The target is a BspA family leucine-rich repeat surface protein from Mycoplasma capricolum.

Target sequence (residues cited without a prefix): MSNWNTSKVTNMSSMFYDAKLFNKNISKWDISHVTNISKMFWGASSFDQDLSKWNTTSVINFASFSDNQNKNFN

Starting antibody Fv (heavy chain H:, light chain L:, each numbered sequentially): VH: EVQLQQSGPELVKPGASVKISCKASGYTSDGDFMNWVKQSHGKSLEWIGDIYVYSGKTSYNQKFKARATLTVDKSSSTAYMELRSLTSEDSAVYYCVKELDEIKPGDSGYVWGTGTTVTVSS VL: DIVMTQSPASLAVSLGQRATISCRASKSLSLLGLNDLHWYQQKPGQPPKLLIYLASRLQSGVPVRFSGSGSGTDFTLNIHPVEEEDVATYYCQHLFRLPWTFGSGTKLEIK

Modelled complex:
């Protein structure tokens, strides 16, 4: 999963919605072409990875990205 | 282009229920969410809740949770909001707001319906 | 719930001048270098129309005389120069977490 080629992905909305056990290291994903990350981690209660290096310049919608805003997203 | 057509105005009595429809035309996706918003005359907007088209899973604003029910009919591309136990404070314009799964650059990814006026006569 | 405090409640501005509208959130709307603050214009009998998304990005088809700035908890909508068609009510809104909330609105008039 961490080595997936995401360079052509444009939509990641709800990808880990309610994924209660998900905690894989996806910090190296290329999201430079992603426009929608809304609800991506809403209900993903185990997720705790550093996403501070993500290039979010194409993101248009990040509504309700996570229901736990105190995690290490940075 | 996605467009949302809502059902026509409703005049109802206190204690009754109303069910408002919102029909989508154009491309839709099961990954879309349908949101509902209330606007009382001359006042701001309040989010009522949403429904995930794929699963039918709902989230509600606590203010409305006891009285509102959101549903979708995928075969007709129509979403519904039912509001029960109406009072005069429920007199408002109600909007459906579709949250698009697939967003193009330059587009917000949100499409507003035409609005449905509900009048609760005392 | 995140409380959105909008000011002023009403504003009268001469044609060609600058209108400035403020919005303050009770909690930071910043994450991953993004600010989840949006500005809407609403004319009577119409749905709200998006002007600015993510604090500062101009919606396609919106005149460049509309601009947004700010980050975190404090945001500003500017209209310069003000034109007659700008008579409307303006709302800020966040989508940061559920429930989504709106500011109380600012009614803009021409004096």
């Amino acid at each position: 999963m961490s080595n997936w080629n995401t360079s052509k992905v444009t939509n990641m909305s709800s990808m880990f919605y309610d994924a209660k056990l998900f905690n894989k290291n996806i910090s190296k994903w290329d999201i430079s072409h992603v426009t929608n990350i809304s609800k991506m981690f809403w209900g993903a209660s185990s997720f705790d990875q550093d996403l501070s290096k993500w290039n979010t310049t194409s993101v248009i919608n990040f509504a309700s990205f996570s229901d736990n805003q105190n995690k290490n997203f940075n | 282009e996605v467009q949302l057509q809502q059902s026509g105005p409703e005049l109802v009595k206190p204690g009754a229920s109303v069910k408002i429809s919102c029909k989508a035309s154009g491309y839709t996706s099961d990954g879309d969410f349908m949101n509902w918003v209330k606007q009382s005359h001359g006042k701001s907007l309040e989010w009522i809740g949403d429904i995930y088209v794929y699963s039918g899973k709902t989230s509600y604003n606590q203010k409305f949770k006891a009285r509102a029910t959101l549903t979708v009919d995928k075969s007709s591309s129509t979403a519904y909001m039912e509001l029960r136990s109406l009072t005069s404070e429920d007199s408002a314009v109600y909007y459906c707001v579709k949250e698009l799964d697939e967003i193009k650059p330059g587009d917000s990814g949100y499409v507003w319906g035409t609005g449905t006026t509900v009048t609760v006569s005392s | 719930d995140i409380v959105m405090t909008q000011s002023p409640a009403s504003l009268a501005v001469s044609l060609g001048q600058r209108a400035t509208i403020s919005c303050r959130a009770s909690k930071s709307l910043s994450l991953l270098g993004l600010n989840d603050l949006h500005w809407y214009q609403q004319k009577p009998g119409q749905p709200p129309k998006l002007l600015i998304y993510l604090a500062s990005r101009l919606q396609s088809g919106v005149p460049v005389r509309f601009s947004g700035s700010g980050s975190g908890t404090d945001f500003t909508l500017n209209i310069h120069p003000v034109e007659e068609e700008d008579v409307a009510t303006y709302y800020c809104q966040h989508l940061f977490r559920l429930p989504w909330t709106f500011g109380s609105g600012t009614k803009l008039e021409i004096k």

All structures and binding effects described here are computer predictions, not laboratory measurements.

## Candidate 1

H:S108 in CDR-H3 grazes I60, while L:L95 in CDR-L3 packs against A63 and shares a backbone hydrogen bond with S64. What do H:S108P and L:L95V do?

Result: Computed binding goes up, making this the running best. Valine keeps leucine's contacts, and the H:P108 backbone hydrogen-bonds to N61. Proline may steady the loop, though neither mutation is tested alone.

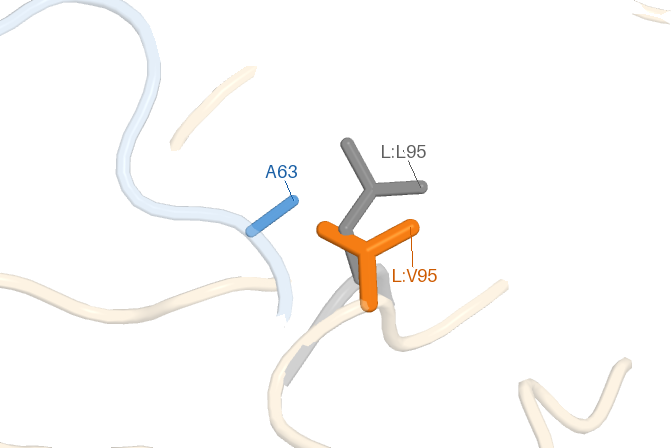
L:L95V beside A63, with the old side chain gray, the new one orange and the target blue. Only one of the repeated predictions is pictured each time, with dashes for its possible hydrogen bonds; the text follows the consensus of the predictions, so the two can differ.

## Candidate 2

H:F33 rests on Y17 and K39, H:L100 brushes N36, and L:L34 lies against T56, V59 and F62. How does the running best respond to H:F33S, H:L100I and L:L34M?

Result: Predicted affinity is much lower. Methionine retains leucine's partners, but both heavy-chain replacements lose contact, and the H:K57 salt bridge to D18 breaks. Removing the ring that covers K39 is a plausible cause.

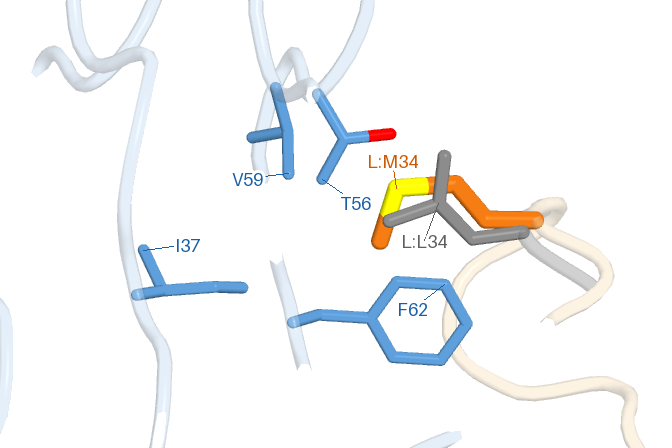
L:L34M with I37, T56, V59 and F62.

## Candidate 3

L:L31 in CDR-L1 touches F62, F65 and F73, while L:R97 meets W42 and hydrogen-bonds to the D67 backbone. What follows from L:L31P and L:R97K?

Result: This is a far poorer predicted binder. Lysine keeps W42 but drops the hydrogen bond. Proline misses F65, probably fitting the phenylalanine cluster less well.

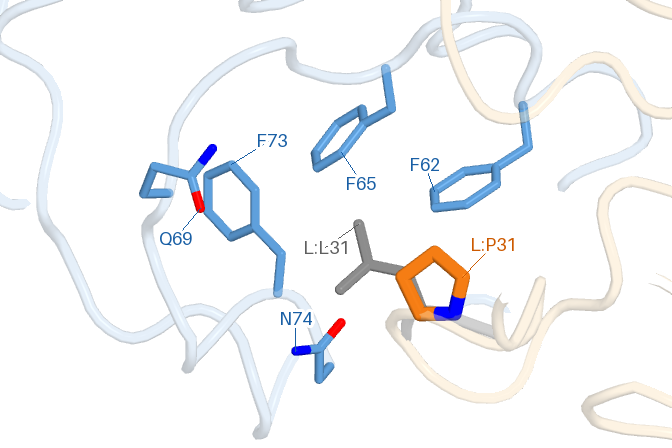
L:L31P near F62, F65 and F73.

## Candidate 4

Framework residue L:Y53 and CDR-L2 residue L:L54 pack against I60, which H:K104 skims. How does a candidate with H:K104Y, L:Y53V and L:L54K fare?

Result: Computed binding falls sharply, and no reliable pose emerges. Shrinking one neighbor of the hydrophobic I60 and charging another may be responsible.

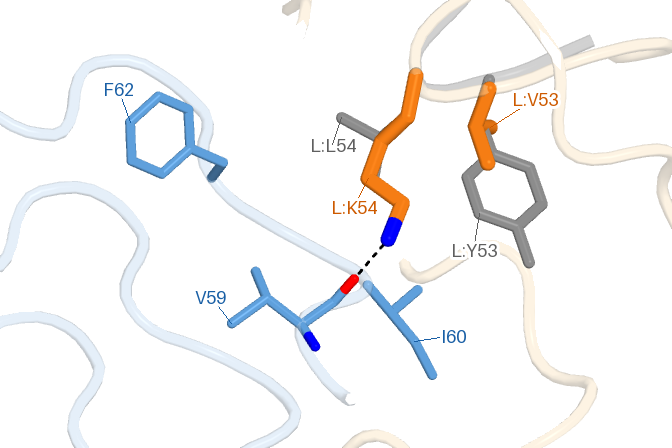
L:L54K and L:Y53V around V59, I60 and F62.

## Candidate 5

H:E99 forms a salt bridge with K39, and H:Y110 grazes N61 and A63. L:L32 contacts L51, T56 and F65, with a backbone hydrogen bond to T56. What about H:E99D, H:Y110L and L:L32H?

Result: Together they are expected to hurt. The shorter aspartate trades K39 for hydrogen bonds to S38 and N61, and H:L110 loses touch. Histidine keeps T56 and bonds to the S52 and W54 backbones, but leaves L51 and F65. The new polar contacts apparently cannot repay these losses.

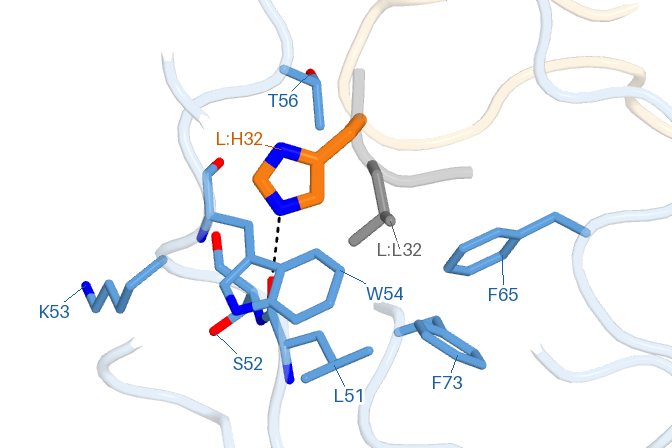
L:L32H among L51, S52, W54, T56 and F65.

## Candidate 6

L:L31 sits against F62, F65 and F73, and L:V95 against A63 and the S64 backbone. Which way do L:L31V and L:V95M move the prediction?

Result: The candidate is predicted to bind more weakly. Both positions keep their partners, so the contacts do not explain why.

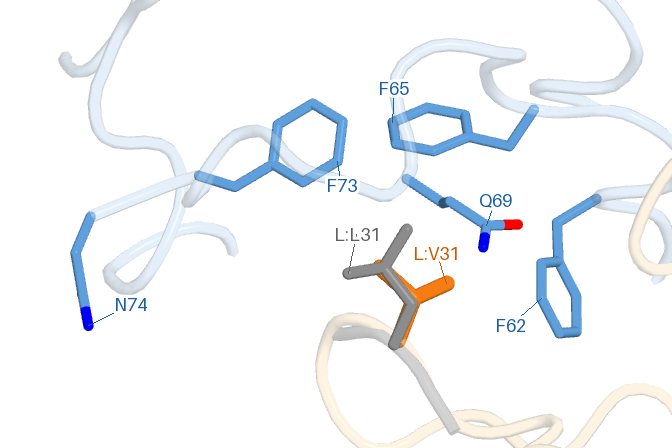
L:L31V facing F62, F65 and F73.

## Candidate 7

L:L32 packs against L51, T56 and F65 and bonds to T56 through its backbone; L:D36 adjoins F62. What happens with L:L32P and L:D36R?

Result: Predicted affinity is far lower, with no dependable placement on the target. Proline may distort CDR-L1, or arginine may crowd F62.

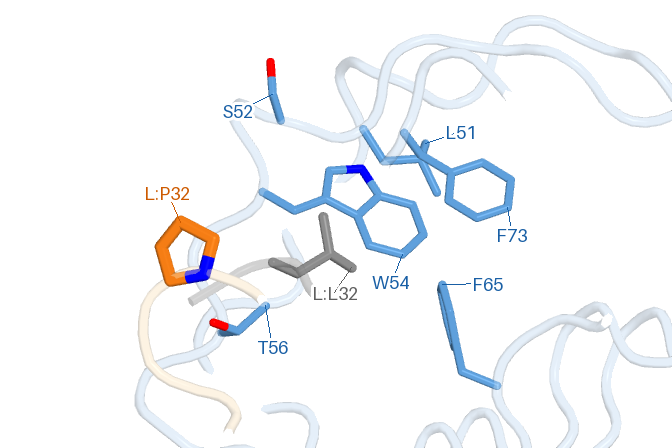
L:L32P overlaid on the running best's pose, near L51, T56 and F65.

## Candidate 8

H:L100 only brushes N36, while L:L34 spans T56, V59 and F62. What is the effect of H:L100Y with L:L34V?

Result: Computed binding goes down. Tyrosine still just brushes N36. Valine retains only F62 and seems too short to cover the patch.

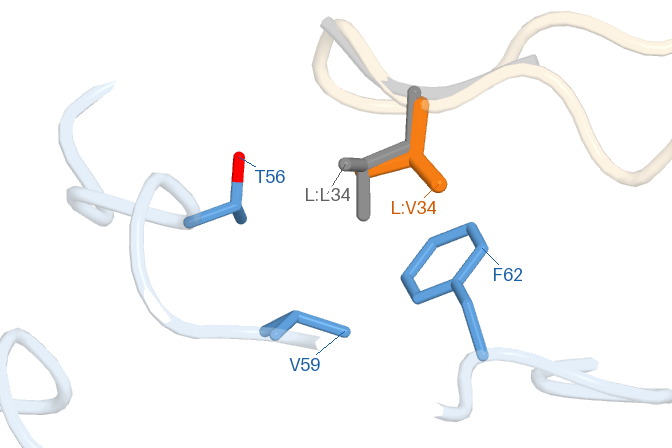
L:L34V with T56, V59 and F62.

## Candidate 9

H:Y52 packs against Y17, L:D36 against F62, and L:V95 against A63 while bonding to S64. How do H:Y52F, L:D36A and L:V95M compare?

Result: They give a poorer predicted binder, although all three positions keep their contacts. L:V95M also appears in candidate 6, which makes it a suspect without proving the case.

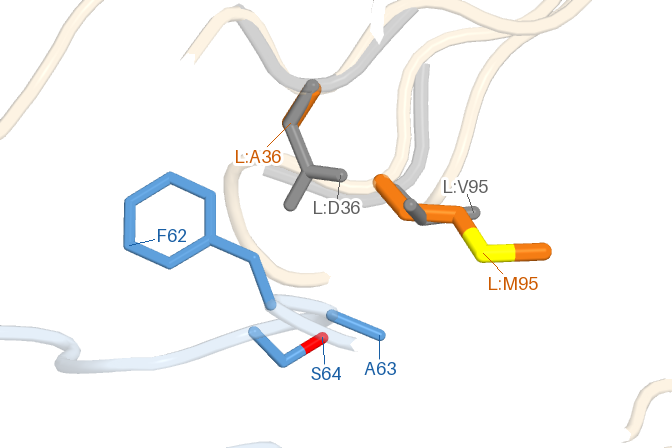
L:V95M and L:D36A beside F62, A63 and S64.

## Candidate 10

H:F33 covers Y17 and K39. H:G106 lightly touches I60, as H:Y110 does N61 and A63. What comes of H:F33Y, H:G106R and H:Y110W?

Result: Predicted affinity is lower. Tryptophan settles against N61, while arginine only skims I60. Tyrosine keeps K39 but exchanges Y17 for a hydrogen bond to S14, so its hydroxyl may shift the ring unfavorably.

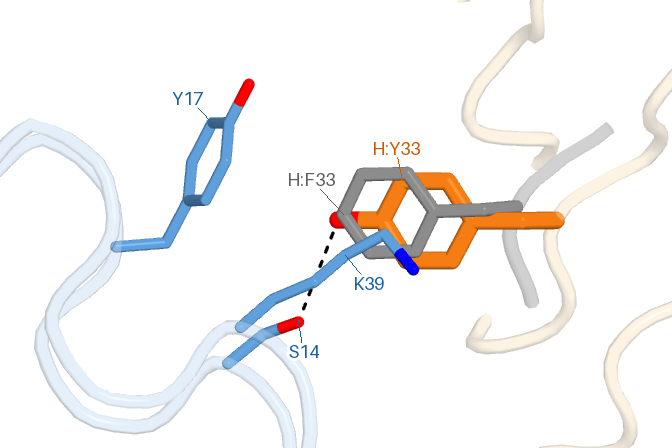
H:F33Y among S14, Y17 and K39.

## Candidate 11

The H:P108 backbone bonds to N61, and L:Y53 leans on I60. What do H:P108I and L:Y53P bring?

Result: The pair is expected to hurt. Isoleucine loses the N61 bond and merely grazes I60, and L:P53 has no lasting contact. Either loss could loosen the hold on this target loop.

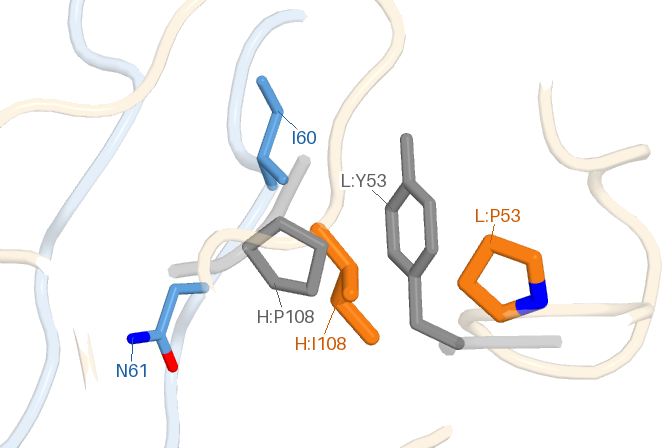
H:P108I and L:Y53P near I60 and N61.

## Candidate 12

H:G56 in CDR-H2 has no regular target partner, and L:D36 touches F62. Do H:G56D and L:D36N matter?

Result: Computed binding is essentially unchanged, and the running best stands. H:D56 stays out of contact. Asparagine adds a hydrogen bond to the F62 backbone, suggesting that the charge at L:36 is dispensable.

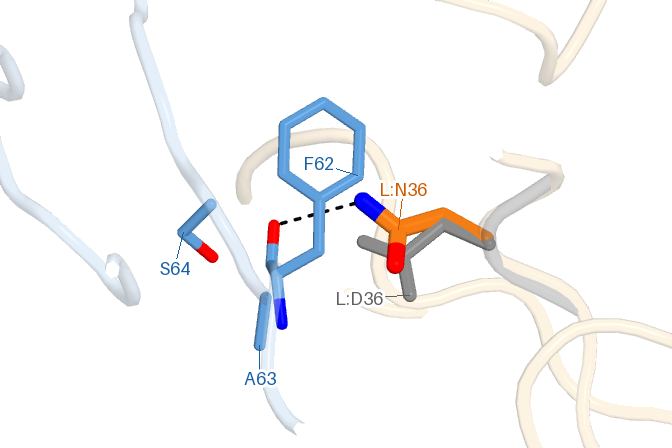
L:D36N next to F62, A63 and S64.

## Candidate 13

H:F33 contacts Y17 and K39, H:D107 skims I60, and L:R57 hydrogen-bonds to the V59 backbone. Where do H:F33Y, H:D107F and L:R57W lead?

Result: This candidate is predicted to bind more weakly. Tyrosine again swaps Y17 for S14, and the other new rings find no steady partner. Forfeiting arginine's bond to V59 may contribute.

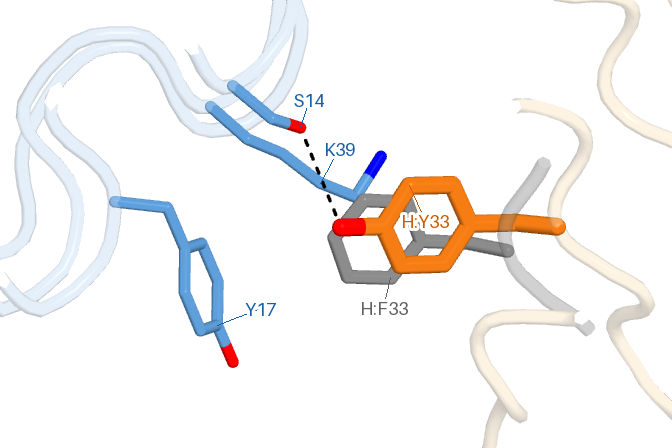
H:F33Y with S14, Y17 and K39.

## Candidate 14

H:G31 in CDR-H1 makes no lasting contact, and L:L98 in CDR-L3 packs against W42. What changes with H:G31K and L:L98Y?

Result: Predicted affinity is higher, and both mutations join the running best. Lysine only brushes S13, whereas tyrosine reaches K39 and S64 as well as W42. Its broader ring is the likelier contributor, though it is not tested alone.

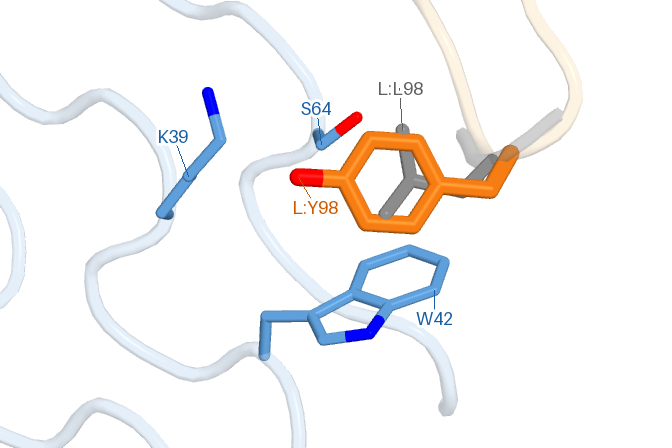
L:L98Y alongside K39, W42 and S64.

## Candidate 15

H:S59 grazes Y17, and L:Y53 packs against I60. How does the new running best take H:S59K and L:Y53M?

Result: Computed binding drops. Lysine touches Y17 and W42 only lightly. Methionine still meets I60, but its flexible chain may cover it less well than a ring.

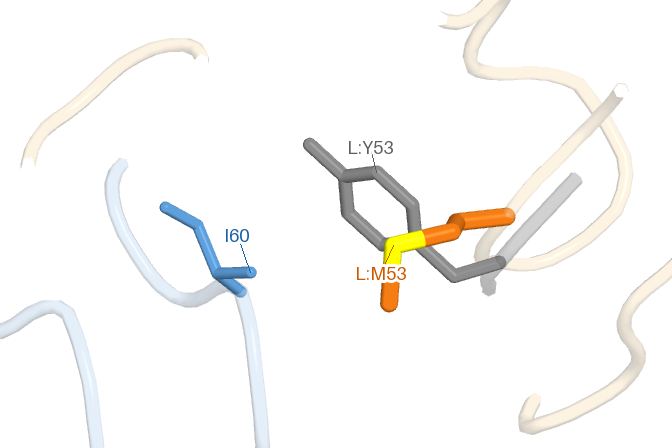
L:Y53M beside I60.

## Candidate 16

L:L31 nestles against F62, F65 and F73, and L:Y53 against I60. What is the outcome of L:L31Y with L:Y53S?

Result: It is a poorer predicted binder. L:Y31 keeps the phenylalanines and adds Q69, but serine lets go of I60. That loss may outweigh the gain, in line with earlier replacements of L:Y53.

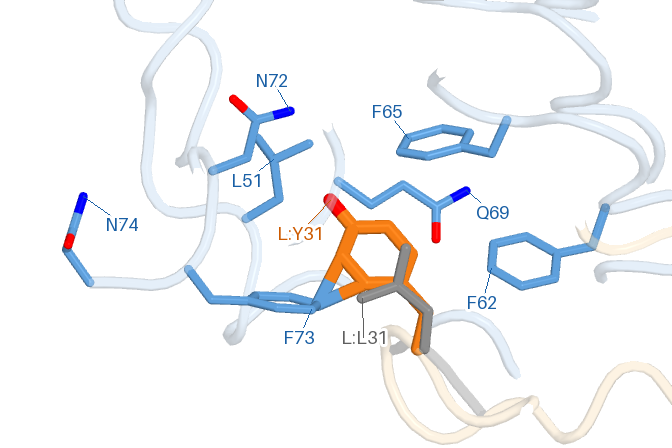
L:L31Y among F62, F65, Q69 and F73.

## Candidate 17

H:D101 hydrogen-bonds to N11, S13 and N36, H:I103 packs against T35, N36 and I60, and L:D36 touches F62. What do H:D101S, H:I103P and L:D36A do?

Result: The candidate is predicted to bind more tightly and becomes the running best. Serine keeps only the backbone bond to N36, while proline and alanine preserve their predecessors' partners. H:P105 now meets I60, and H:E99 bonds to N61. A stiffer CDR-H3 and fewer charges to bury could explain the gain, but no mutation is isolated.

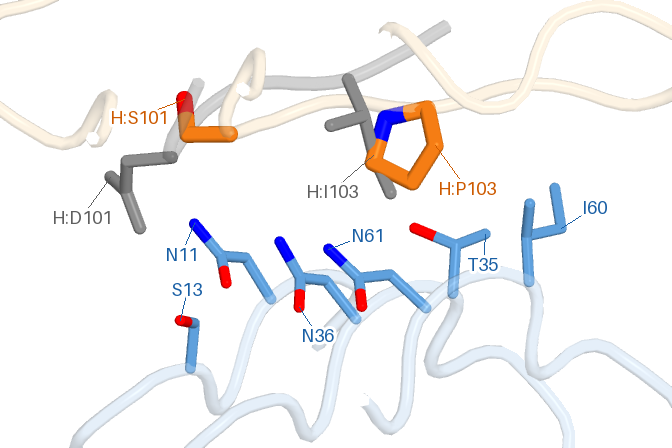
H:I103P and H:D101S near N11, S13, T35, N36 and I60.

## The final design

Candidate 17 is the overall best, with a confidently modelled interface and much higher predicted affinity than the start. It carries H:G31K, H:D101S, H:I103P, H:S108P, L:D36A, L:L95V and L:L98Y.

Final sequence: VH: EVQLQQSGPELVKPGASVKISCKASGYTSDKDFMNWVKQSHGKSLEWIGDIYVYSGKTSYNQKFKARATLTVDKSSSTAYMELRSLTSEDSAVYYCVKELSEPKPGDPGYVWGTGTTVTVSS VL: DIVMTQSPASLAVSLGQRATISCRASKSLSLLGLNALHWYQQKPGQPPKLLIYLASRLQSGVPVRFSGSGSGTDFTLNIHPVEEEDVATYYCQHVFRYPWTFGSGTKLEIK

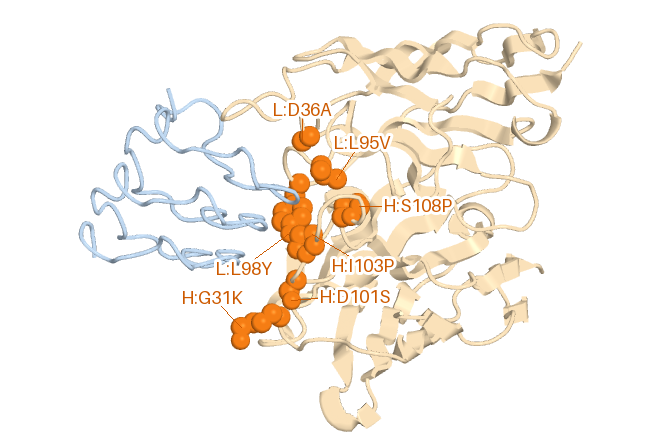
The final complex, with the target pale blue, the binder pale orange and the side chains that differ from the start as orange spheres.

## What this target wants

Because the mutations come in groups, each preference is an inference. The predictions favor hydrophobic cover for the patch formed by L51, V59, I60, F62, F65 and F73: leucines at L:31, L:32, L:34 and L:54, and tyrosine at L:53. Nearby, they favor small residues at L:36 and L:95, such as alanine and valine, and L:R57 bonding to the V59 backbone.

Around K39 and W42, they favor phenylalanine at H:33, tyrosine at L:98 and a glutamate at H:99 long enough for a salt bridge. H:K57 supplies another to D18. CDR-H3 accommodates prolines at H:103 and H:108 and can spare the hydrogen bonds to N11 and S13.

The predictions argue against prolines at L:31 or L:32, positive charges at L:36 or L:54, methionine at L:95, and any trade of hydrophobic packing on the main patch for extra hydrogen bonds.